# Shaping a nanobody against flagellar FliJ

The target is FliJ from Alphaproteobacteria, a helical protein of the flagellar export machinery. The binder is a 116-residue nanobody, numbered sequentially along its chain rather than by an antibody scheme.

Target sequence: MYKFRVEEKQKELGFVTAMIADLELQLGKLEAEIPNEHKVARNSPQEAGVLFGNYLAHYFLRKEQFNHAIAELEEKLMTIQSELQDKFKDYKSIELTINSRINSENLELQKIEQSYIDEIAIENFRRISRK

Starting nanobody: EVQLVESGGGQVETGGSLRLSCQASGSLSSPLAVAWFRQRPGKEREFVATIFIRVGSTTYGSSVKGRFTISRDNAKSTVYLQMNSLKPEDTAVYYCYALARWRDSWGQGTQVTVSS

Predicted structure:
């Protein structure tokens, strides 16, 4: 159960990380369009400044939207990372508790075995000593 | 809390089309992103498509790119997955997933079966 919860949160972390990367890639493609749009505007003489100015206004609006979306996902990512750390601590705490119980049981079994061995040795000593 | 209800699944022949719907109910909060995943019998869930609500951009898994289109109808608070040129390999239970600021949500799933 706790291992599944860690694995599930790890998958969520990976998915949100991929989402951020996808948005960053799409923003990069938008930025890469600027040189081509500037060239197109220069080749349209009478309205070149107005056309490129309108493109830039749209570009900056879209850039802000992408940056805001990325920031929201980065906040979500930090929450997931914190939750993953908490779930990992819970998993390790239970593992350590189980191992401690196993070690305690083994020690108890060793004490029982040694007591049985000691009893055999005492009985054998008594038999030897009777003559 | 957002509750998701998928619909539109069913049986269709190879080459056919289906349109899946994922409707958010309860409070009409705006998620950060809505995604579709699918799970074939005995396989792990795989990513199908995402729409990023604030920017409206989309991404697709390589096996469905060019055939599937994810879109949103803001008036109905519904996300759609248009599936064209369906193949038997697309047979799966399709799950809607909403990534939200506070709590993510999964739908219950809808079966899509593509026959030969």
């Amino acid at each position: 159960m706790y291992k599944f919860r860690v694995e599930e949160k790890q998958k969520e972390l990976g998915f949100v990380t991929a989402m951020i990367a996808d948005l960053e890639l799409q923003l990069g493609k938008l930025e890469a369009e600027i040189p081509n749009e500037h060239k197109v505007a220069r080749n349209s003489p009478q309205e070149a400044g107005v056309l490129f100015g309108n493109y830039l206004a749209h570009y900056f609006l879209r850039k802000e939207q992408f940056n805001h979306a990325i920031a929201e996902l980065e906040e979500k990512l930090m929450t997931i990372q914190s939750e993953l750390q908490d779930k990992f601590k819970d998993y390790k705490s239970i593992e350590l508790t189980i191992n401690s119980r196993i070690n305690s049981e083994n020690l108890e079994l060793q004490k029982i075995e040694q007591s049985y061995i000691d009893e055999i040795a005492i009985e054998n000593f008594r038999r030897i000593s009777r003559k | 809390e957002v509750q998701l209800v998928e619909s539109g699944g069913g049986q269709v022949e190879t080459g056919g089309s289906l349109r899946l719907s994922c409707q958010a109910s309860g409070s009409l909060s705006s998620p950060l992103a809505v995604a579709w995943f699918r799970q074939r019998p005995g396989k792990e869930r795989e990513f199908v498509a995402t729409i990023f609500i604030r920017v409206g951009s989309t991404t697709y898994g390589s096996s469905v790119k060019g055939r599937f289109t994810i879109s949103r109808d803001n008036a109905k608070s519904t996300v759609y997955l248009q599936m064209n040129s369906l193949k038997p390999e697309d047979t799966a239970v399709y799950y809607c997933y909403a990534l939200a600021r506070w709590r993510d949500s999964w739908g219950q799933g809808t079966q899509v079966t593509v026959s030969s």

The site spans two helical stretches of FliJ, roughly K9 to Q26 and R62 to E83. Hydrophobic residues such as F15, V16, M19, L23, F66 and L73 lie among charged ones, including E12, E72, E75 and K76. The starting nanobody meets this surface with all three CDRs and the framework residues F37 and F47.

Every structure and outcome here comes from prediction, with no binding measured. Each design is made from, and compared with, the best one so far, which we call the baseline.

## 1. R103G

R103, in the nanobody's CDR3, has no consistent contact with FliJ. Carrying R103G, the binder is predicted to interact far more weakly than the baseline, and it cannot be placed reliably on the target. The contacts don't explain this, though glycine may loosen a loop whose other residues do the binding.

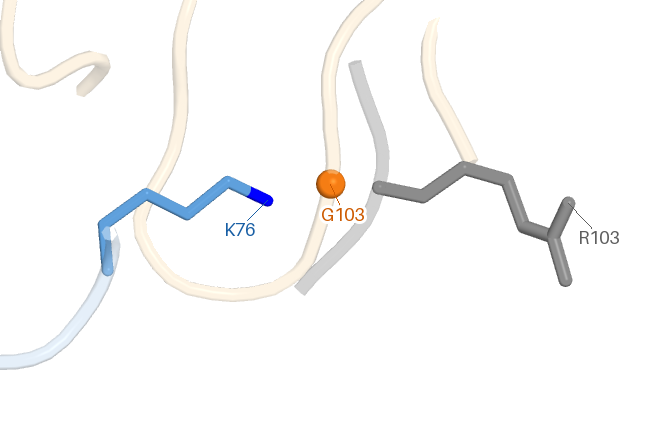
The R103G site near target K76, with the old side chain in gray, the new in orange and target residues in blue. Here and below, any dashes link polar atoms that lie close in one sampled model; the discussion ignores those that don't recur across predictions.

## 2. R54N and L99Y

In CDR2, R54 lies against target H68, hydrogen-bonds to it and forms a salt bridge with E72. In CDR3, L99 rests on target V16, M19 and K76. The predicted interaction suffers badly with R54N and L99Y, leaving no trustworthy arrangement of the complex. Asparagine gives up charge and reach, while tyrosine may crowd the leucine's space; either could be responsible.

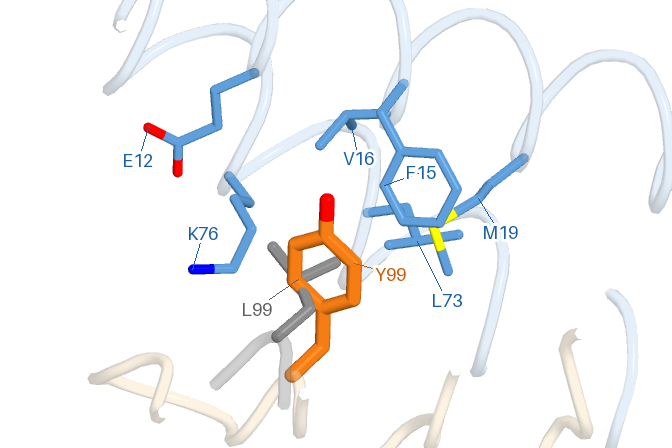
L99Y with target E12, F15, V16, M19, L73 and K76.

## 3. L99R

This mutation changes only L99, the leucine against target V16, M19 and K76. For predicted binding, L99R is very harmful, and the docking becomes uncertain. Arginine would bring a positive charge onto a largely hydrophobic patch beside K76. Like tyrosine, it is also larger and more polar than leucine, so the spot may want something compact and nonpolar.

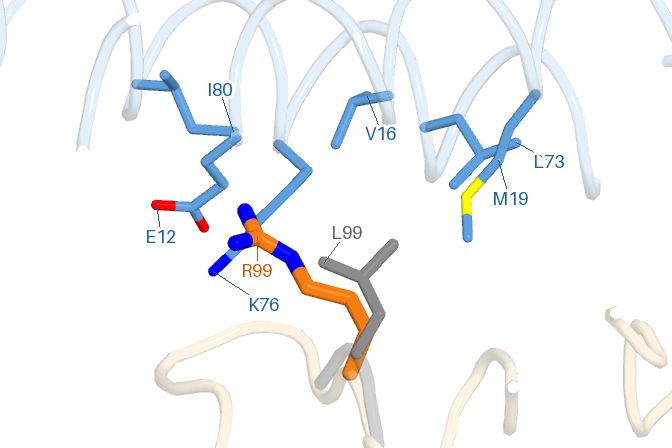
L99R, overlaid on the baseline pose, with target E12, V16, M19, L73, K76 and I80.

## 4. S57Q

S57 in CDR2 hydrogen-bonds to target Q26. The prediction for S57Q is a setback. Glutamine lies against target L23 and Q26 but loses the hydrogen bond, and burying part of a long polar side chain probably makes a poor exchange. The starting sequence remains the baseline.

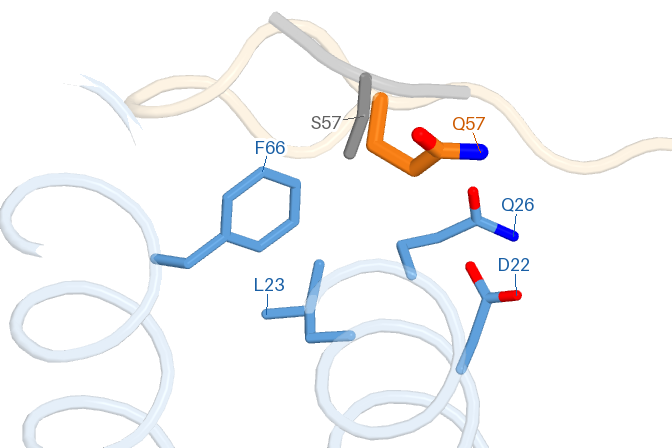
S57Q with target D22, L23, Q26 and F66.

## 5. A35L and V55Y

A35 in CDR1 touches target F15. V55 in CDR2 sits against target Q65 and F66, with a backbone hydrogen bond to R62. Carrying A35L and V55Y, the binder has a much weaker predicted interaction than the baseline and no dependable placement. Both mutations add bulk where a small residue already reaches FliJ, so crowding is plausible at either site.

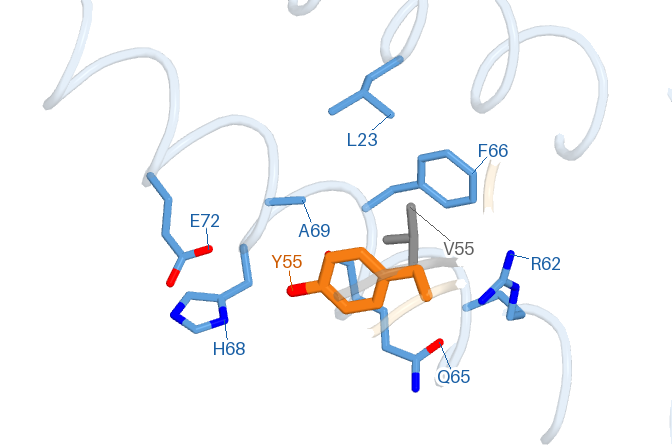
V55Y, superposed on the baseline pose, with target L23, R62, Q65, F66, H68, A69 and E72.

## 6. R101Y

R101 in CDR3 forms salt bridges with target E72 and E75. The modelled interaction suffers greatly with R101Y, and the binding geometry is left in doubt. Tyrosine gives up the charge pairing, and its rigid ring presumably finds no compensating fit.

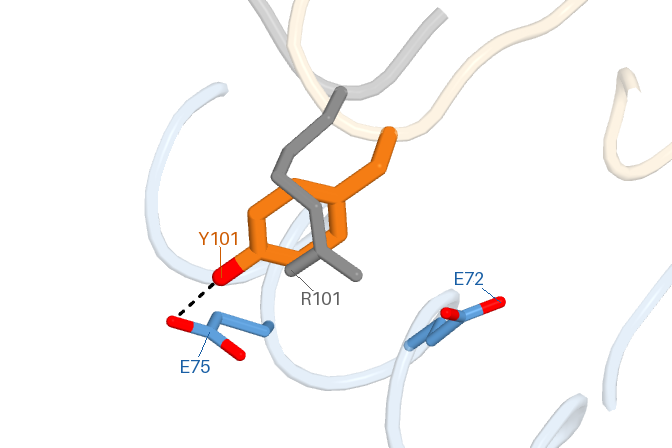
R101Y with target E72 and E75.

## 7. S57I

We return to S57 and its hydrogen bond with target Q26. For predicted binding, S57I is beneficial, and this design becomes the baseline.

Isoleucine packs against target Q65 and F66, and the nanobody shifts on the helices. Binder F52 gains target A69 and binder V55 gains H68, while binder L32 leaves L73 and binder A33 and F52 leave M19. Glutamine and isoleucine both forfeit the serine's hydrogen bond, so the difference probably lies in what replaces it: a branched hydrocarbon is a good partner for the F66 ring. The shift itself may also contribute.

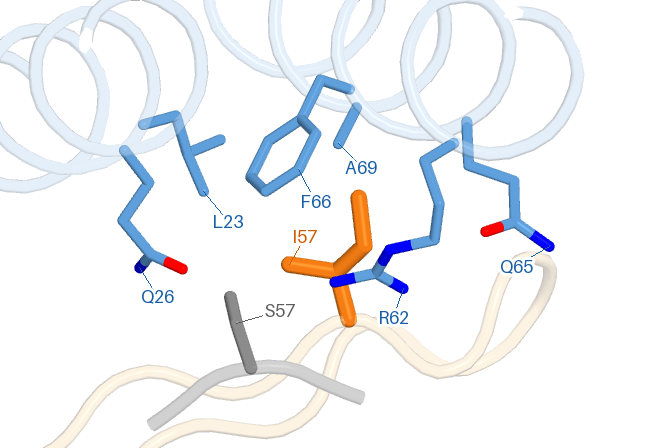
S57I with target L23, Q26, R62, Q65, F66 and A69.

## 8. T59S and D104K

T59 in CDR2 rests against target D22. D104 in CDR3 pairs with target K76 but also sits near the like-charged E12. The computed verdict on T59S with D104K is a large setback, without a credible docked structure. Lysine might suit E12 yet repel K76, and serine removes a methyl group that may help packing. We cannot separate the two effects.

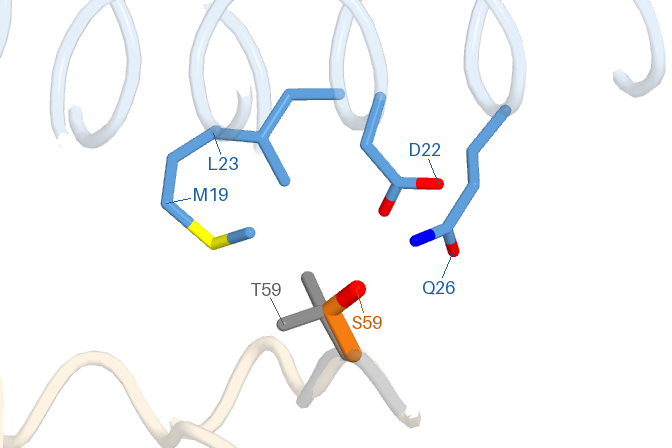
T59S, laid onto the baseline pose, with target M19, D22, L23 and Q26.

## 9. R103G with I57 in place

R103 still makes no lasting contact with FliJ in this baseline. Carrying R103G, the binder is expected to interact far more weakly, and its position on the target is again unresolved. The same result in two backgrounds suggests a role in loop shape, although the interface offers no direct explanation.

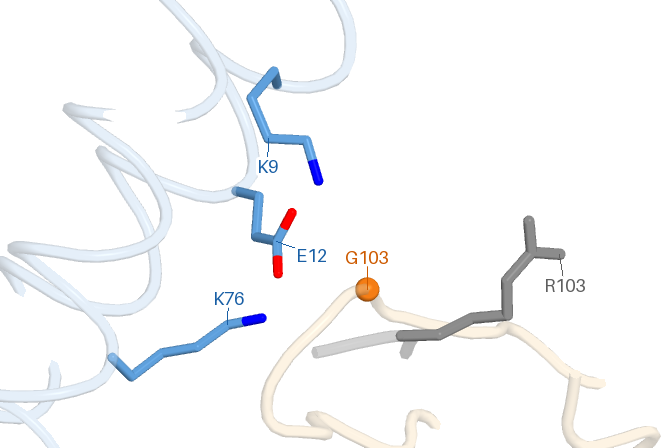
R103G with target K9, E12 and K76.

## 10. F52H

F52 in CDR2 lies on target L23, A69 and L73. The predicted interaction is essentially unaffected by F52H, and the baseline keeps phenylalanine.

Histidine retains A69 and L73 and exchanges L23 for M19. Elsewhere, binder A33 and A35 pick up target M19 and F15, while binder R54 loses H68 and V55 loses Q65 and H68. Binder E44 also approaches the like-charged target E7. A flat ring of similar size seems to serve, with gains and losses roughly cancelling.

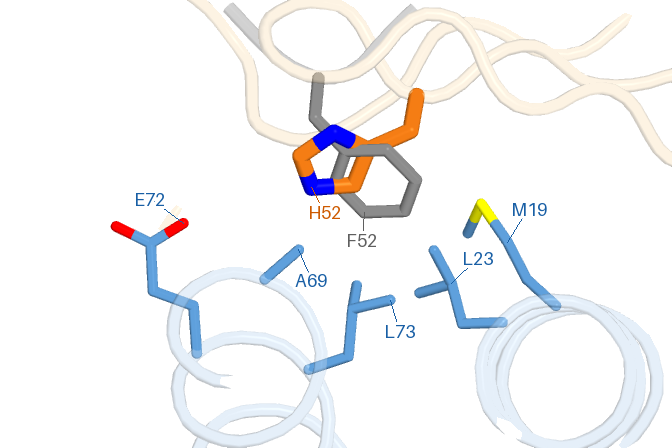
F52H with target M19, L23, A69, E72 and L73.

## 11. R54G

In the current baseline, R54 leans on target H68. For predicted binding, R54G is severely harmful, and no well-defined complex emerges. Glycine removes the packing against H68 and the positive charge near E72, and it may also make CDR2 too flexible.

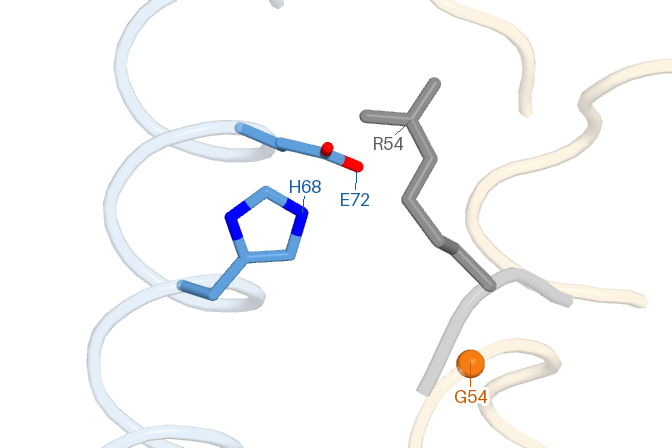
R54G with target H68 and E72.

## 12. T50A and F52W

Both positions are in CDR2, where T50 touches target M19 and F52 covers L23, A69 and L73. T50A with F52W comes out as a major predicted setback, with no reliable docking. Tryptophan may be too large where phenylalanine and histidine fit, or alanine may leave M19 poorly covered. Neither is tested alone.

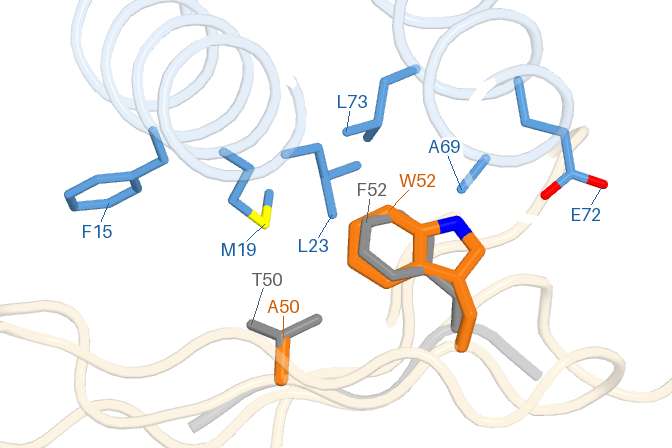
F52W and T50A with target F15, M19, L23, A69, E72 and L73.

## 13. L32I

L32 in CDR1 packs against target E72. Carrying L32I, the binder forms a stronger predicted interaction than the baseline, so I32 is kept alongside I57. Isoleucine touches the same glutamate, and the contacts don't account for the gain. Branching closer to the backbone may steady the loop or give a closer fit.

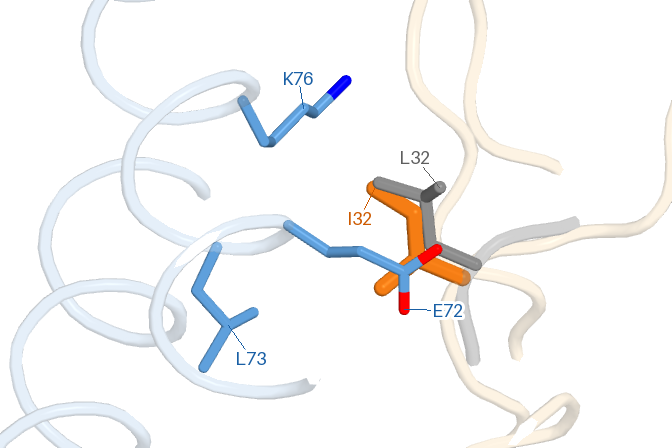
L32I with target E72, L73 and K76.

## 14. R54F

R54 still rests on target H68. The modelled interaction suffers with R54F, and arginine stays. Phenylalanine preserves the contact with H68, but neighbouring binder V55 loses its own. Asparagine, glycine and phenylalanine all lack arginine's charge and flexible reach, which probably suit a position beside E72, though the asparagine came with a second mutation.

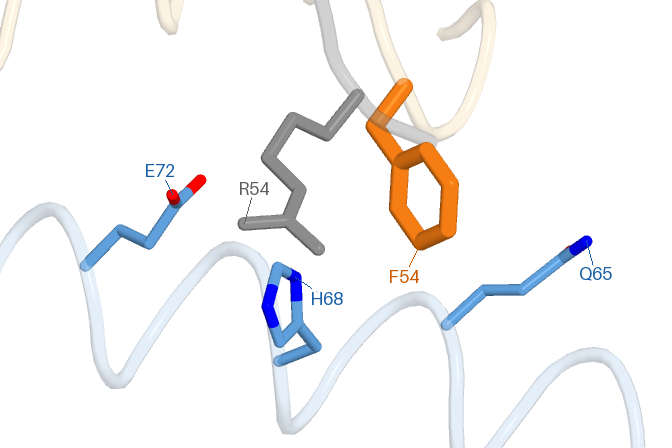
R54F with target Q65, H68 and E72.

## 15. R101L and D104S

In CDR3, R101 now forms a salt bridge with target E75, while D104 pairs with target K76 and remains close to E12. For predicted binding, R101L with D104S is beneficial, and both mutations are carried forward.

L101 packs against target E75 and T79 and makes backbone hydrogen bonds with K76 and T79. S104 hydrogen-bonds to target E12, as binder Y97 now does too. Removing the negative charge beside E12 plausibly lets the loop settle closer, and leucine may fit along the helix where tyrosine could not. The salt bridges at these positions are evidently dispensable in this combination, but neither mutation can take the credit alone.

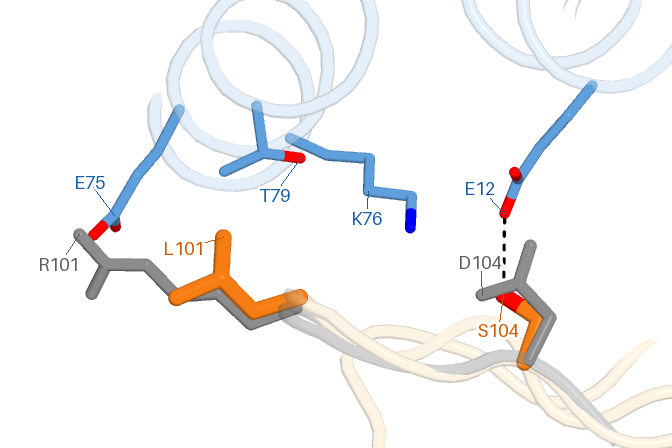
R101L and D104S with target E12, E75, K76 and T79.

## The resulting design

The best design overall carries L32I, S57I, R101L and D104S. It is predicted to bind far better than the starting nanobody, and its interface is modelled with confidence.

Final nanobody: EVQLVESGGGQVETGGSLRLSCQASGSLSSPIAVAWFRQRPGKEREFVATIFIRVGITTYGSSVKGRFTISRDNAKSTVYLQMNSLKPEDTAVYYCYALALWRSSWGQGTQVTVSS

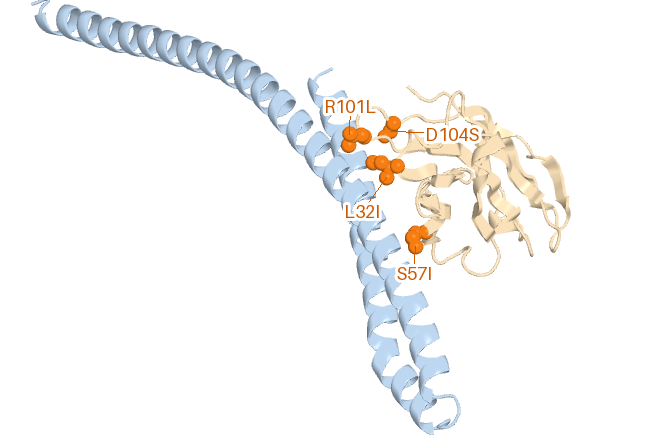
The whole final complex, with FliJ in pale blue, the nanobody in pale orange and the side chains changed from the start as orange spheres.

## What FliJ wants from a binder

The predictions favor a close hydrophobic fit across the helices. Binder A35, F37, F47 and Y97 surround target F15, while F47, T50 and T59 cover M19, although none of these is varied alone. Position 52 takes a modest ring, phenylalanine or histidine, against target A69 and L73. Position 57 prefers isoleucine against Q65 and F66 to the polar residues tried, and position 32 prefers isoleucine to leucine beside E72. Leucine is favored at 99, next to V16 and K76.

Around that core, the models favor arginine at 54, by target H68 and E72. In CDR3 they favor L101 together with S104, combining packing on E75 and T79, backbone hydrogen bonds to the helix and a neutral partner for E12.

They argue against arginine at 99, glutamine at 57, tyrosine at 101, phenylalanine at 54, and glycine at 54 or at 103, even though R103 has no steady contact with the target. Added bulk at 35, 52, 55 or 99 and lysine at 104 also look risky, with the caveat that this evidence comes mostly from paired mutations.